Mutational analysis of an antibody Fv against a DUF2508 domain-containing protein

The target was a DUF2508 domain-containing protein from Eubacteriales.

Target sequence: MLKKLLNRPTGYETRAISFRREYAELTDRLETIRTNFDNVSDESVIDALIYEENAVLCRLSALYRKARESGIRLEFPDEFSIK

Starting Fv, numbered sequentially along each chain: VH: QVQLQESGPGLVKPSETLSLTCTVSGGSIRGGSAAWGWIRQPPGKGLEWIGSIYASGSTNYNPSLKSRVTISVDTSKNQFSLKMNSMTAADTAVYYCARGQPFVGFFNPDEQPLYFDYWGQGTLVTVSS VL: QSALTQPPSVSGAPGQRVAISCTGSSANIGGGNAVHWYQQLPRTAPKLLIYGSSRRYSGVPDRFSGSQSGTSASLVITGLQPEDEADYFCQSYDSSLSAQVFGTGTKVTVL

This is the structural model for those sequences.
Amino acid sequence: MLKKLLNRPTGYETRAISFRREYAELTDRLETIRTNFDNVSDESVIDALIYEENAVLCRLSALYRKARESGIRLEFPDEFSIK
Amino acid sequence: QVQLQESGPGLVKPSETLSLTCTVSGGSIRGGSAAWGWIRQPPGKGLEWIGSIYASGSTNYNPSLKSRVTISVDTSKNQFSLKMNSMTAADTAVYYCARGQPFVGFFNPDEQPLYFDYWGQGTLVTVSS
Amino acid sequence: QSALTQPPSVSGAPGQRVAISCTGSSANIGGGNAVHWYQQLPRTAPKLLIYGSSRRYSGVPDRFSGSQSGTSASLVITGLQPEDEADYFCQSYDSSLSAQVFGTGTKVTVL
């Protein structure tokens, strides 16, 4: 009841939403990059994909460290439990 | 589609050296940041990571096996290999090669977490006189 | 002593839900390392199901889902099918062992 009266997310809730959104974005991009690796043979394109992959992996590592330091878990919301 | 195939002898005598080769087809060992791994499974038991190698030749080994394991890569043949010295009956297992993908990028090549997205069919290695 | 412990077996009727736990420590799952899941059908190689704790690998049905909390992870199979009868392994990285580590394995039986 008190939370309904305040009607705003906490600092933890705001950070958790942001971290989970970035996690989903980074993992989607990683999957795309790795699919592209499987479909390309041009050495210049391969080199570009390697740099992009490393950047995503670095951001994932940074996100995991920040989430761990903040006590935030990078669990996906259970969209099936909306009901 | 990337495919991996193990080859080598299925029978090794005690104290001798196991030598296995994994041939990669449908893709290149030089493609991406993959770590090419060896994983074994004793009959009816669980999986044990032996080690991995990058196209650069950089290796990571399971410290419990490191003293007797060497993994090498030949990018021109699109192959990587396992040598394991001083084989005993306890080393009888199915040996898999697999492609490991970094998931969370720790910039420490000795501590790279991996998941394994392609596996060979496995080859049984029996250690017996 | 295994770094990642799983129940030896779980069972369910077709259409039901089963869950497989993977219990680790602060050196692996509790340290923030992702958990990956593999299905091993009889006499075949493992196949990747879930990577990054919750991402389904390409071609994996959406009745498979994964999660991670604390020092543990879970694989959930809903709508259990006869073809899901297999061994399931979790996997992570353990910083104290400096190794990729696999769970003890769980046999799923479809009744």
């Amino acid at each position: 009841m008190l939370k309904k009266l305040l009607n705003r997310p906490t600092g933890y809730e705001t950070r958790a939403i942001s971290f989970r959104r970035e996690y989903a974005e980074l993992t989607d991009r990683l999957e795309t990059i790795r699919t592209n690796f499987d479909n390309v043979s041009d050495e210049s394109v391969i080199d570009a994909l390697i740099y992009e992959e490393n950047a995503v992996l670095c951001r994932l590592s940074a996100l995991y460290r920040k989430a761990r330091e903040s006590g935030i878990r990078l669990e996906f919301p259970d969209e099936f439990s909306i009901k | 589609q990337v495919q991996l195939q193990e080859s080598g002898p299925g029978l090794v005598k005690p104290s001798e050296t196991l030598s296995l080769t994994c041939t990669v087809s449908g893709g290149s060992i030089r493609g991406g940041s993959a770590a090419w791994g060896w994983i074994r499974q004793p009959p009816g038991k669980g999986l044990e990571w032996i080690g991995s190698i990058y196209a650069s030749g950089s290796t990571n080994y399971n410290p419990s096996l490191k003293s007797r394991v060497t993994i090498s890569v030949d990018t021109s043949k699109n192959q990587f290999s396992l040598k394991m010295n001083s084989m005993t009956a306890a080393d009888t297992a199915v040996y898999y090669c697999a492609r490991g993908q970094p998931f969370v990028g720790f910039f420490n090549p000795d501590e790279q977490p991996l998941y394994f997205d392609y596996w060979g069919q496995g080859t049984l290695v029996t250690v017996s006189s | 002593q295994s770094a990642l412990t799983q129940p030896p077996s779980v069972s369910g009727a077709p259409g039901q839900r089963v869950a497989i736990s993977c219990t680790g420590s602060s050196a692996n799952i509790g340290g923030g390392n992702a958990v990956h899941w593999y299905q091993q059908l009889p006499r075949t190689a493992p196949k990747l199901l879930i990577y990054g704790s919750s991402r389904r690998y390409s071609g994996v049905p959406d009745r498979f889902s994964g999660s991670q909390s604390g020092t543990s992870a879970s694989l959930v199979i809903t709508g259990l099918q006869p073809e899901d009868e297999a061994d399931y392994f979790c996997q992570s990285y353990d910083s104290s062992l400096s190794a990729q580590v696999f769970g003890t394995g769980t046999k799923v039986t479809v009744l």

All structures and all effects of mutation described here were computed, and none was measured.

The first mutant, VH Q101->V, replaced a CDR-H3 glutamine that lay against the target's R34. Binding was predicted to be far weaker than for the template, the best design so far, which was therefore kept. No reliable pose emerged. Valine, being short and branched, may have been unable to reach along the arginine.

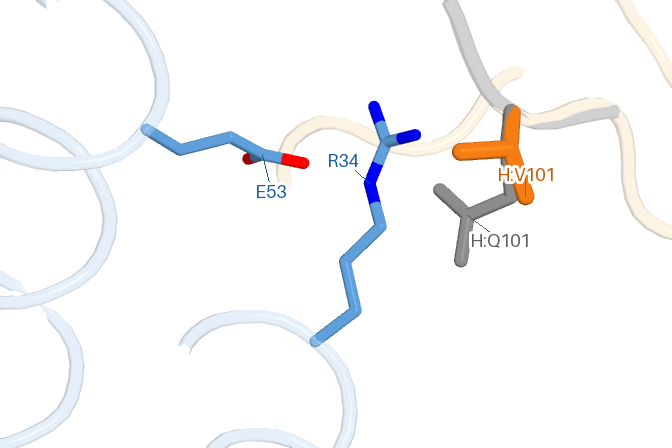
VH Q101->V laid onto the template's pose near R34 and E53, with the old side chain gray, the new one orange and target residues blue. Here and below, any dashes link polar atoms that lie close in one sampled model; some don't hold up in repeat predictions, and the text doesn't count them.

VH S33->D + VH V104->N altered a CDR-H1 serine that hydrogen-bonded to the target's E53 and a CDR-H3 valine that rested on its S61 and Y64. Computationally, this mutant compared very unfavorably with the template and was discarded. It could not be placed with confidence. An acid beside E53 and the loss of a nonpolar contact were both plausible causes.

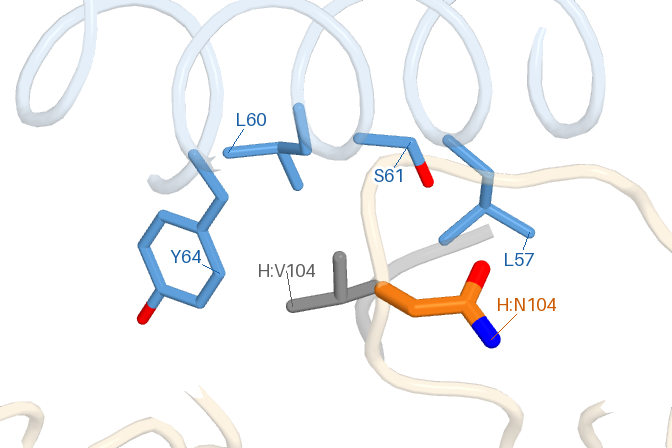
VH V104->N laid onto the template's pose, with target residues L57, L60, S61 and Y64.

VH S33->I + VH Y115->L changed the same serine and a CDR-H3 tyrosine hydrogen-bonded to the target's R34. The mutant was expected to associate far less readily, and the template stood. Again the pose was uncertain. Neither new side chain can form hydrogen bonds, so either could have left a charged target residue short of a partner.

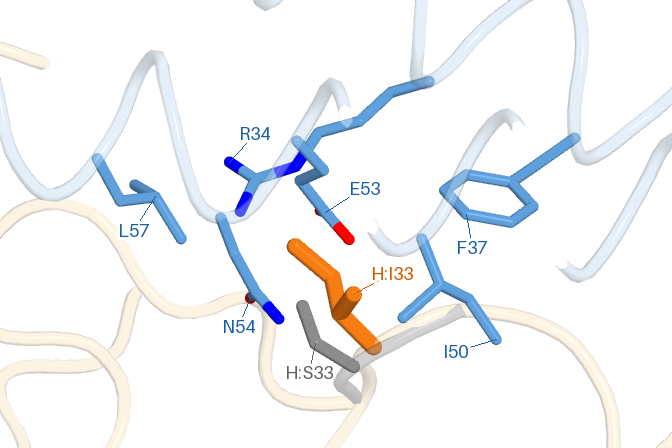
VH S33->I laid onto the template's pose, with target residues including R34, E53 and N54.

VH F106->P + VH F107->E removed two CDR-H3 phenylalanines, the first bonded through its backbone to the target's S61 and the second packed against C58. The predicted effect on binding was positive, and the mutant became the template. Neither new residue held a steady contact, but VH F103 gained packing on the target's L60 and Y64, and VL S54 a hydrogen bond to Y23. The benefit may thus have been indirect, perhaps through a better-seated loop.

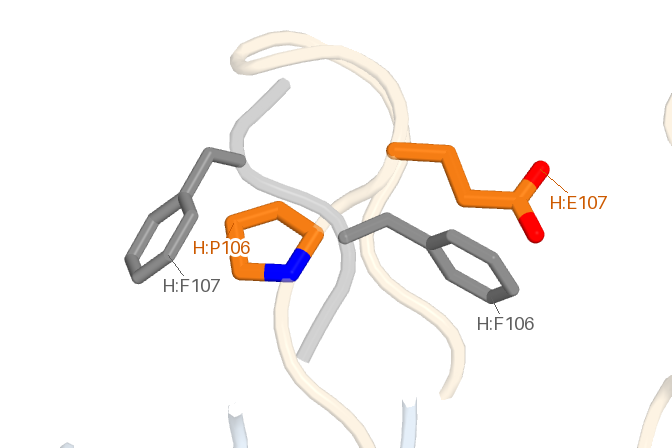
VH F106->P + VH F107->E, with the old binder laid onto the new pose and no target residue near enough to draw.

VL G52->L added a side chain to a CDR-L2 glycine whose backbone hydrogen-bonded to the target's Y23 and Y64. On this prediction, the mutation would strengthen binding, and it was carried forward. The leucine only grazed Y23 and T27, but the pose shifted and VL Y51 gained a hydrogen bond to E31. Meanwhile, VH P102, F103 and V104 lost packing on the target's L57, Y64 and S61, respectively. Modest bulk may have repositioned the Fv, although the contacts did not clearly explain the gain.

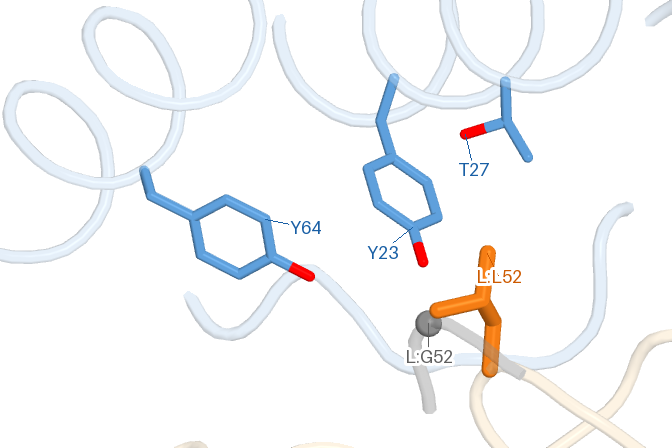
VL G52->L with target residues Y23, T27 and Y64.

VL L52->F enlarged that leucine, which had been in light contact with the target's Y23 and T27. In the computation, the mutant bound less favorably than the template, so leucine stayed. The ring packed against Y23, T27 and L30, yet this fuller contact did not help, possibly because a rigid aromatic group was harder to accommodate.

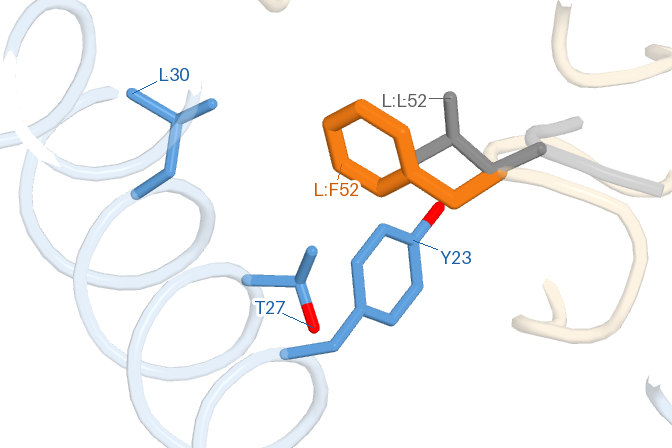
VL L52->F with target residues Y23, T27 and L30.

VH S33->N + VL R55->H paired a change at the E53-binding serine with one in CDR-L2. There the arginine formed salt bridges with the target's D28 and E31, packed on T27 and bonded to the backbone of A24. The mutant was predicted to associate less readily and was set aside. The asparagine lay against E53 and hydrogen-bonded to both E53 and N54, whereas the histidine made only a hydrogen bond to T27. Loss of the salt bridges seemed the likelier cost.

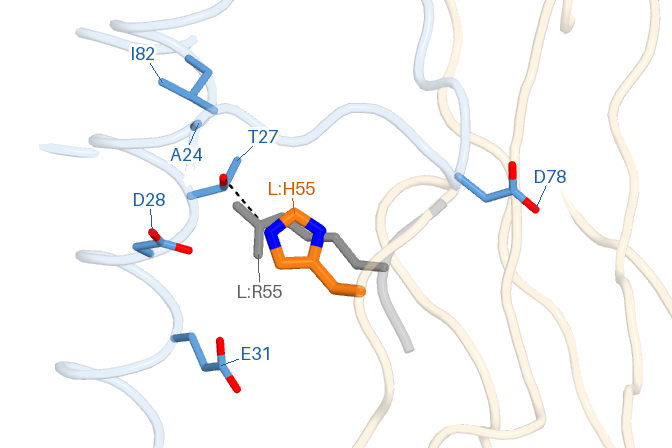
VL R55->H with target residues including A24, T27, D28 and E31.

VH P102->I + VL R55->H replaced the same arginine along with a CDR-H3 proline whose backbone hydrogen-bonded to the target's R34. The computed effect was strongly negative, leaving the template unchanged. No dependable pose was found. Removing the proline may have loosened the loop, compounding the loss of charge.

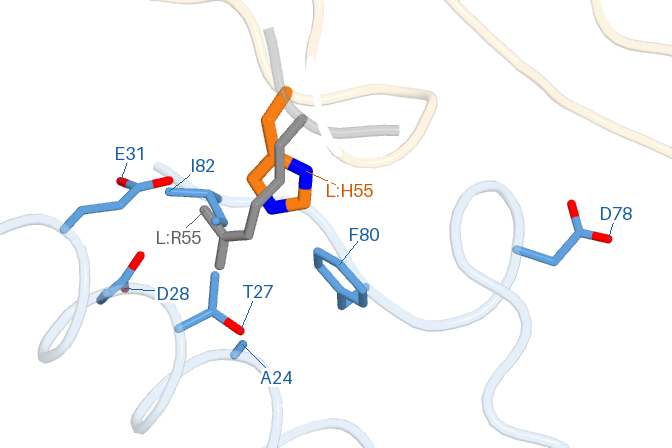
VL R55->H with nearby target residues, among them T27, D28 and E31.

VH S33->H + VH Q101->Y introduced rings at the positions contacting the target's E53 and R34. The prediction was for weaker binding, and neither mutation was kept. The histidine preserved the bonds to E53 and packed on E53, N54 and L57, the tyrosine still lay on R34, and VH F103 regained Y64. These contacts did not account for the decline.

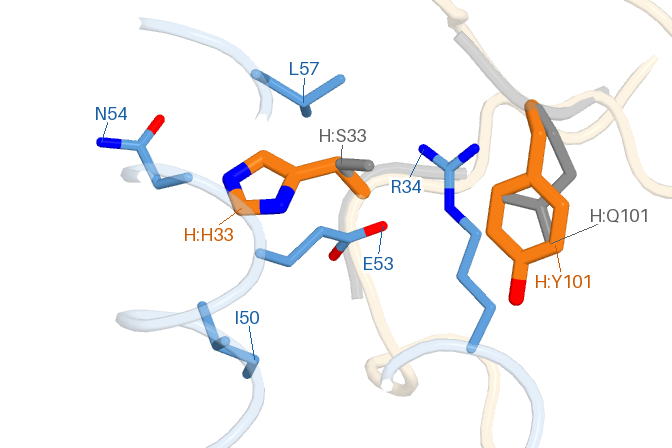
VH S33->H + VH Q101->Y with target residues R34, I50, E53, N54 and L57.

VH G105->E + VL G32->N replaced two glycines. The first, in CDR-H3, bonded through its backbone to the target's S61 and the backbone of L57, while the second, in CDR-L1, brushed Y64, R73 and E75. The mutant's modelled binding compared unfavorably with the template's, and it was dropped. In a shifted pose, the glutamate residue made backbone bonds to S61 and R65 and packed on A62, but lost L57. The asparagine engaged the target's tail from S81 to K83, and VH E107 met R65. A side chain at VH 105 may have hindered close approach to the helix.

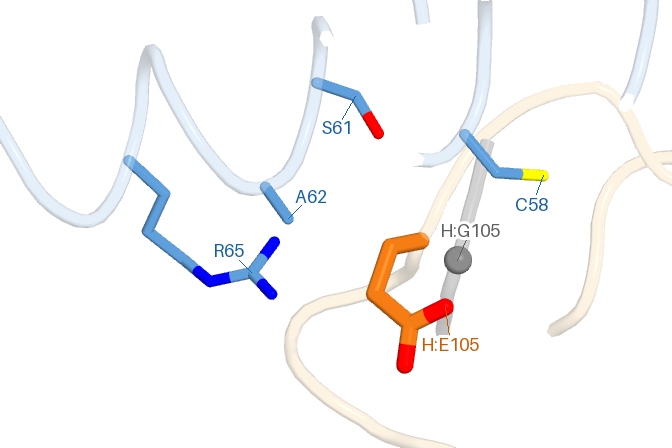
VH G105->E, with the old binder laid onto the new pose beside target residues C58, S61, A62 and R65.

VH R30->N + VH G32->L changed CDR-H1 residues with only marginal contacts, the arginine to the target's E43 and I50 and the glycine to F37, I50 and E53. Predicted association fell far below that of the template, which was retained. The complex could not be modelled confidently. Leucine may have crowded the interface or distorted the loop, though removing a positive charge near E43 could also have mattered.

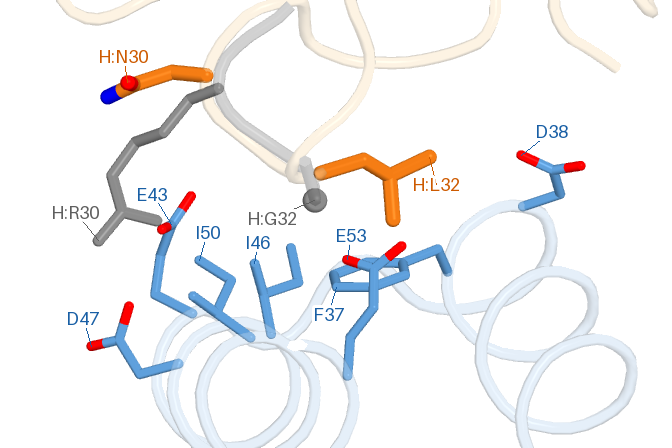
VH R30->N + VH G32->L laid onto the template's pose, with target residues including F37, E43, I50 and E53.

VH G31->A + VL L52->G modified a CDR-H1 glycine that skimmed the target's F37 and reverted the leucine near Y23 and T27. The expected effect on binding was negative, and the pair was not adopted. The alanine still hardly met F37, while the glycine recovered its backbone bond to Y23. VH P102, VH Y118 and VL R56 gained contacts with the target's L57, D38 and E79, respectively, but VL Y51 lost E31. The result was consistent with the earlier benefit of leucine.

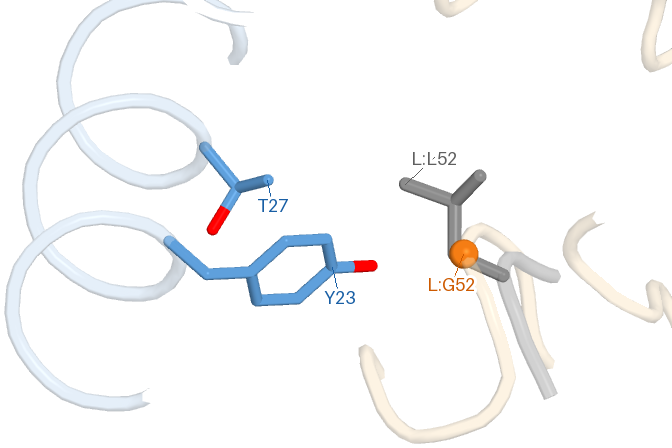
VL L52->G with target residues Y23 and T27.

VH S33->N + VL Y51->W revisited the serine bound to the target's E53 and changed a framework tyrosine hydrogen-bonded to E31. According to the prediction, binding would be stronger, and this mutant became the template. The asparagine again engaged both E53 and N54, and the tryptophan packed against E31. Either the additional polar contact or the broader ring could have been responsible. The result also cast suspicion on VL R55->H in the earlier pairing with asparagine.

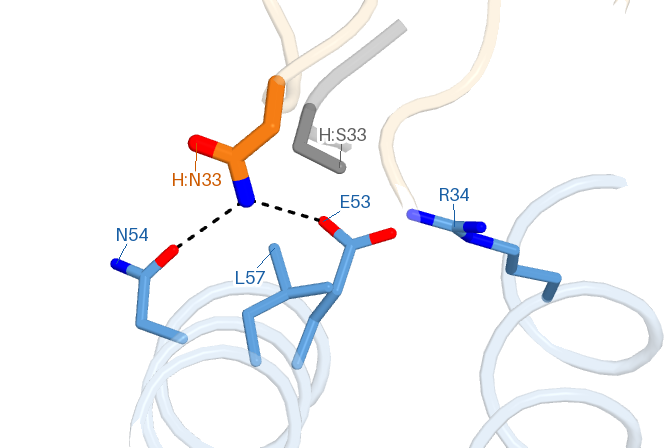
VH S33->N with target residues R34, E53, N54 and L57.

VL R55->H + VL Y57->H replaced the arginine engaging the target's T27, D28 and E31, together with a CDR-L2 tyrosine that had no stable contact. Computationally, the mutant bound less well than the template and was rejected. VL H55 packed on T27 and D28 and hydrogen-bonded to E31, VL H57 scarcely reached E31, and VL S54 gained packing on F76. Shorter and mostly uncharged, histidine probably could not replace the salt bridges.

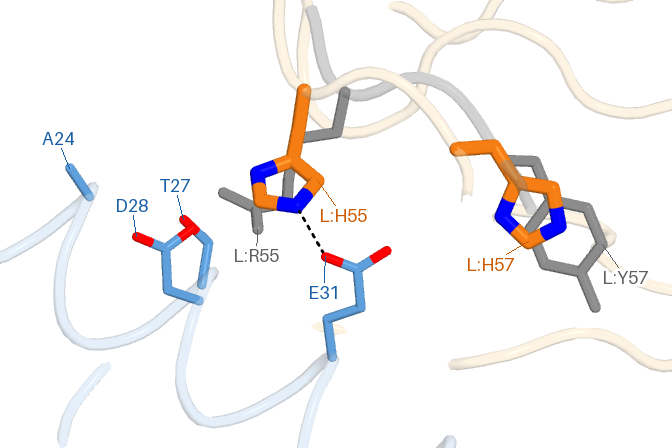
VL R55->H + VL Y57->H with target residues A24, T27, D28 and E31.

VH R99->K + VH F103->L altered a CDR-H3 arginine salt-bridged to the target's D38 and a phenylalanine loosely touching L30, L57, L60 and Y64. The mutant was predicted to associate about as readily as the template, which remained in place. The lysine made no lasting contact, and the leucine lay lightly against L30, R34 and L57. As the pose shifted, VH Y118 bonded to D38, and the backbones of VH P106 and VL G30 to the target's R68 and R73, perhaps offsetting the lost salt bridge.

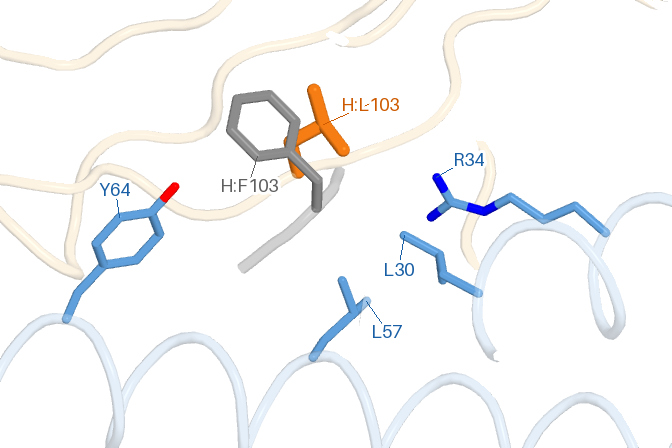
VH F103->L with target residues L30, R34, L57 and Y64.

The best design overall carried VH S33->N + VH F106->P + VH F107->E + VL Y51->W + VL G52->L. It was predicted to bind far better than the starting Fv, with a confidently modelled interface in which VH E107 now formed a salt bridge with the target's R65.

Final Fv: VH: QVQLQESGPGLVKPSETLSLTCTVSGGSIRGGNAAWGWIRQPPGKGLEWIGSIYASGSTNYNPSLKSRVTISVDTSKNQFSLKMNSMTAADTAVYYCARGQPFVGPENPDEQPLYFDYWGQGTLVTVSS VL: QSALTQPPSVSGAPGQRVAISCTGSSANIGGGNAVHWYQQLPRTAPKLLIWLSSRRYSGVPDRFSGSQSGTSASLVITGLQPEDEADYFCQSYDSSLSAQVFGTGTKVTVL

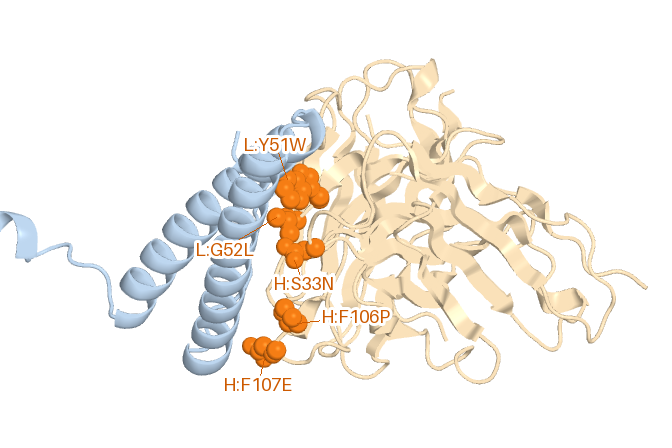
The final complex, with the target pale blue, the Fv pale orange and the side chains that differ from the start as orange spheres.

Taken together, the predictions favored a binder that met the target's charged helical surface with complementary side chains. Around T27, D28 and E31, they favored a long, positive arginine at VL 55, an aromatic ring at VL 51 and leucine, over glycine or phenylalanine, at VL 52. The target's R34 was held by VH Q101, P102 and Y115, and its E53 and N54 suited a neutral hydrogen-bonding residue such as asparagine at VH 33. Along the stretch from L57 to R65, the preferred design kept a nonpolar VH V104 against L60 and Y64, a glycine at VH 105 for backbone bonding, and proline and glutamate at VH 106 and 107. VH R99 paired with D38, although one mutant lacking that bridge fared comparably.

The predictions disfavored valine at VH 101 and phenylalanine at VL 52, each tested alone. With less certainty, because they were tested only in pairs, they also disfavored histidine at VL 55, aspartate, isoleucine or histidine at VH 33, and side chains on the glycines at VH 32 and 105. Additional contacts were not in themselves a sign of better predicted binding.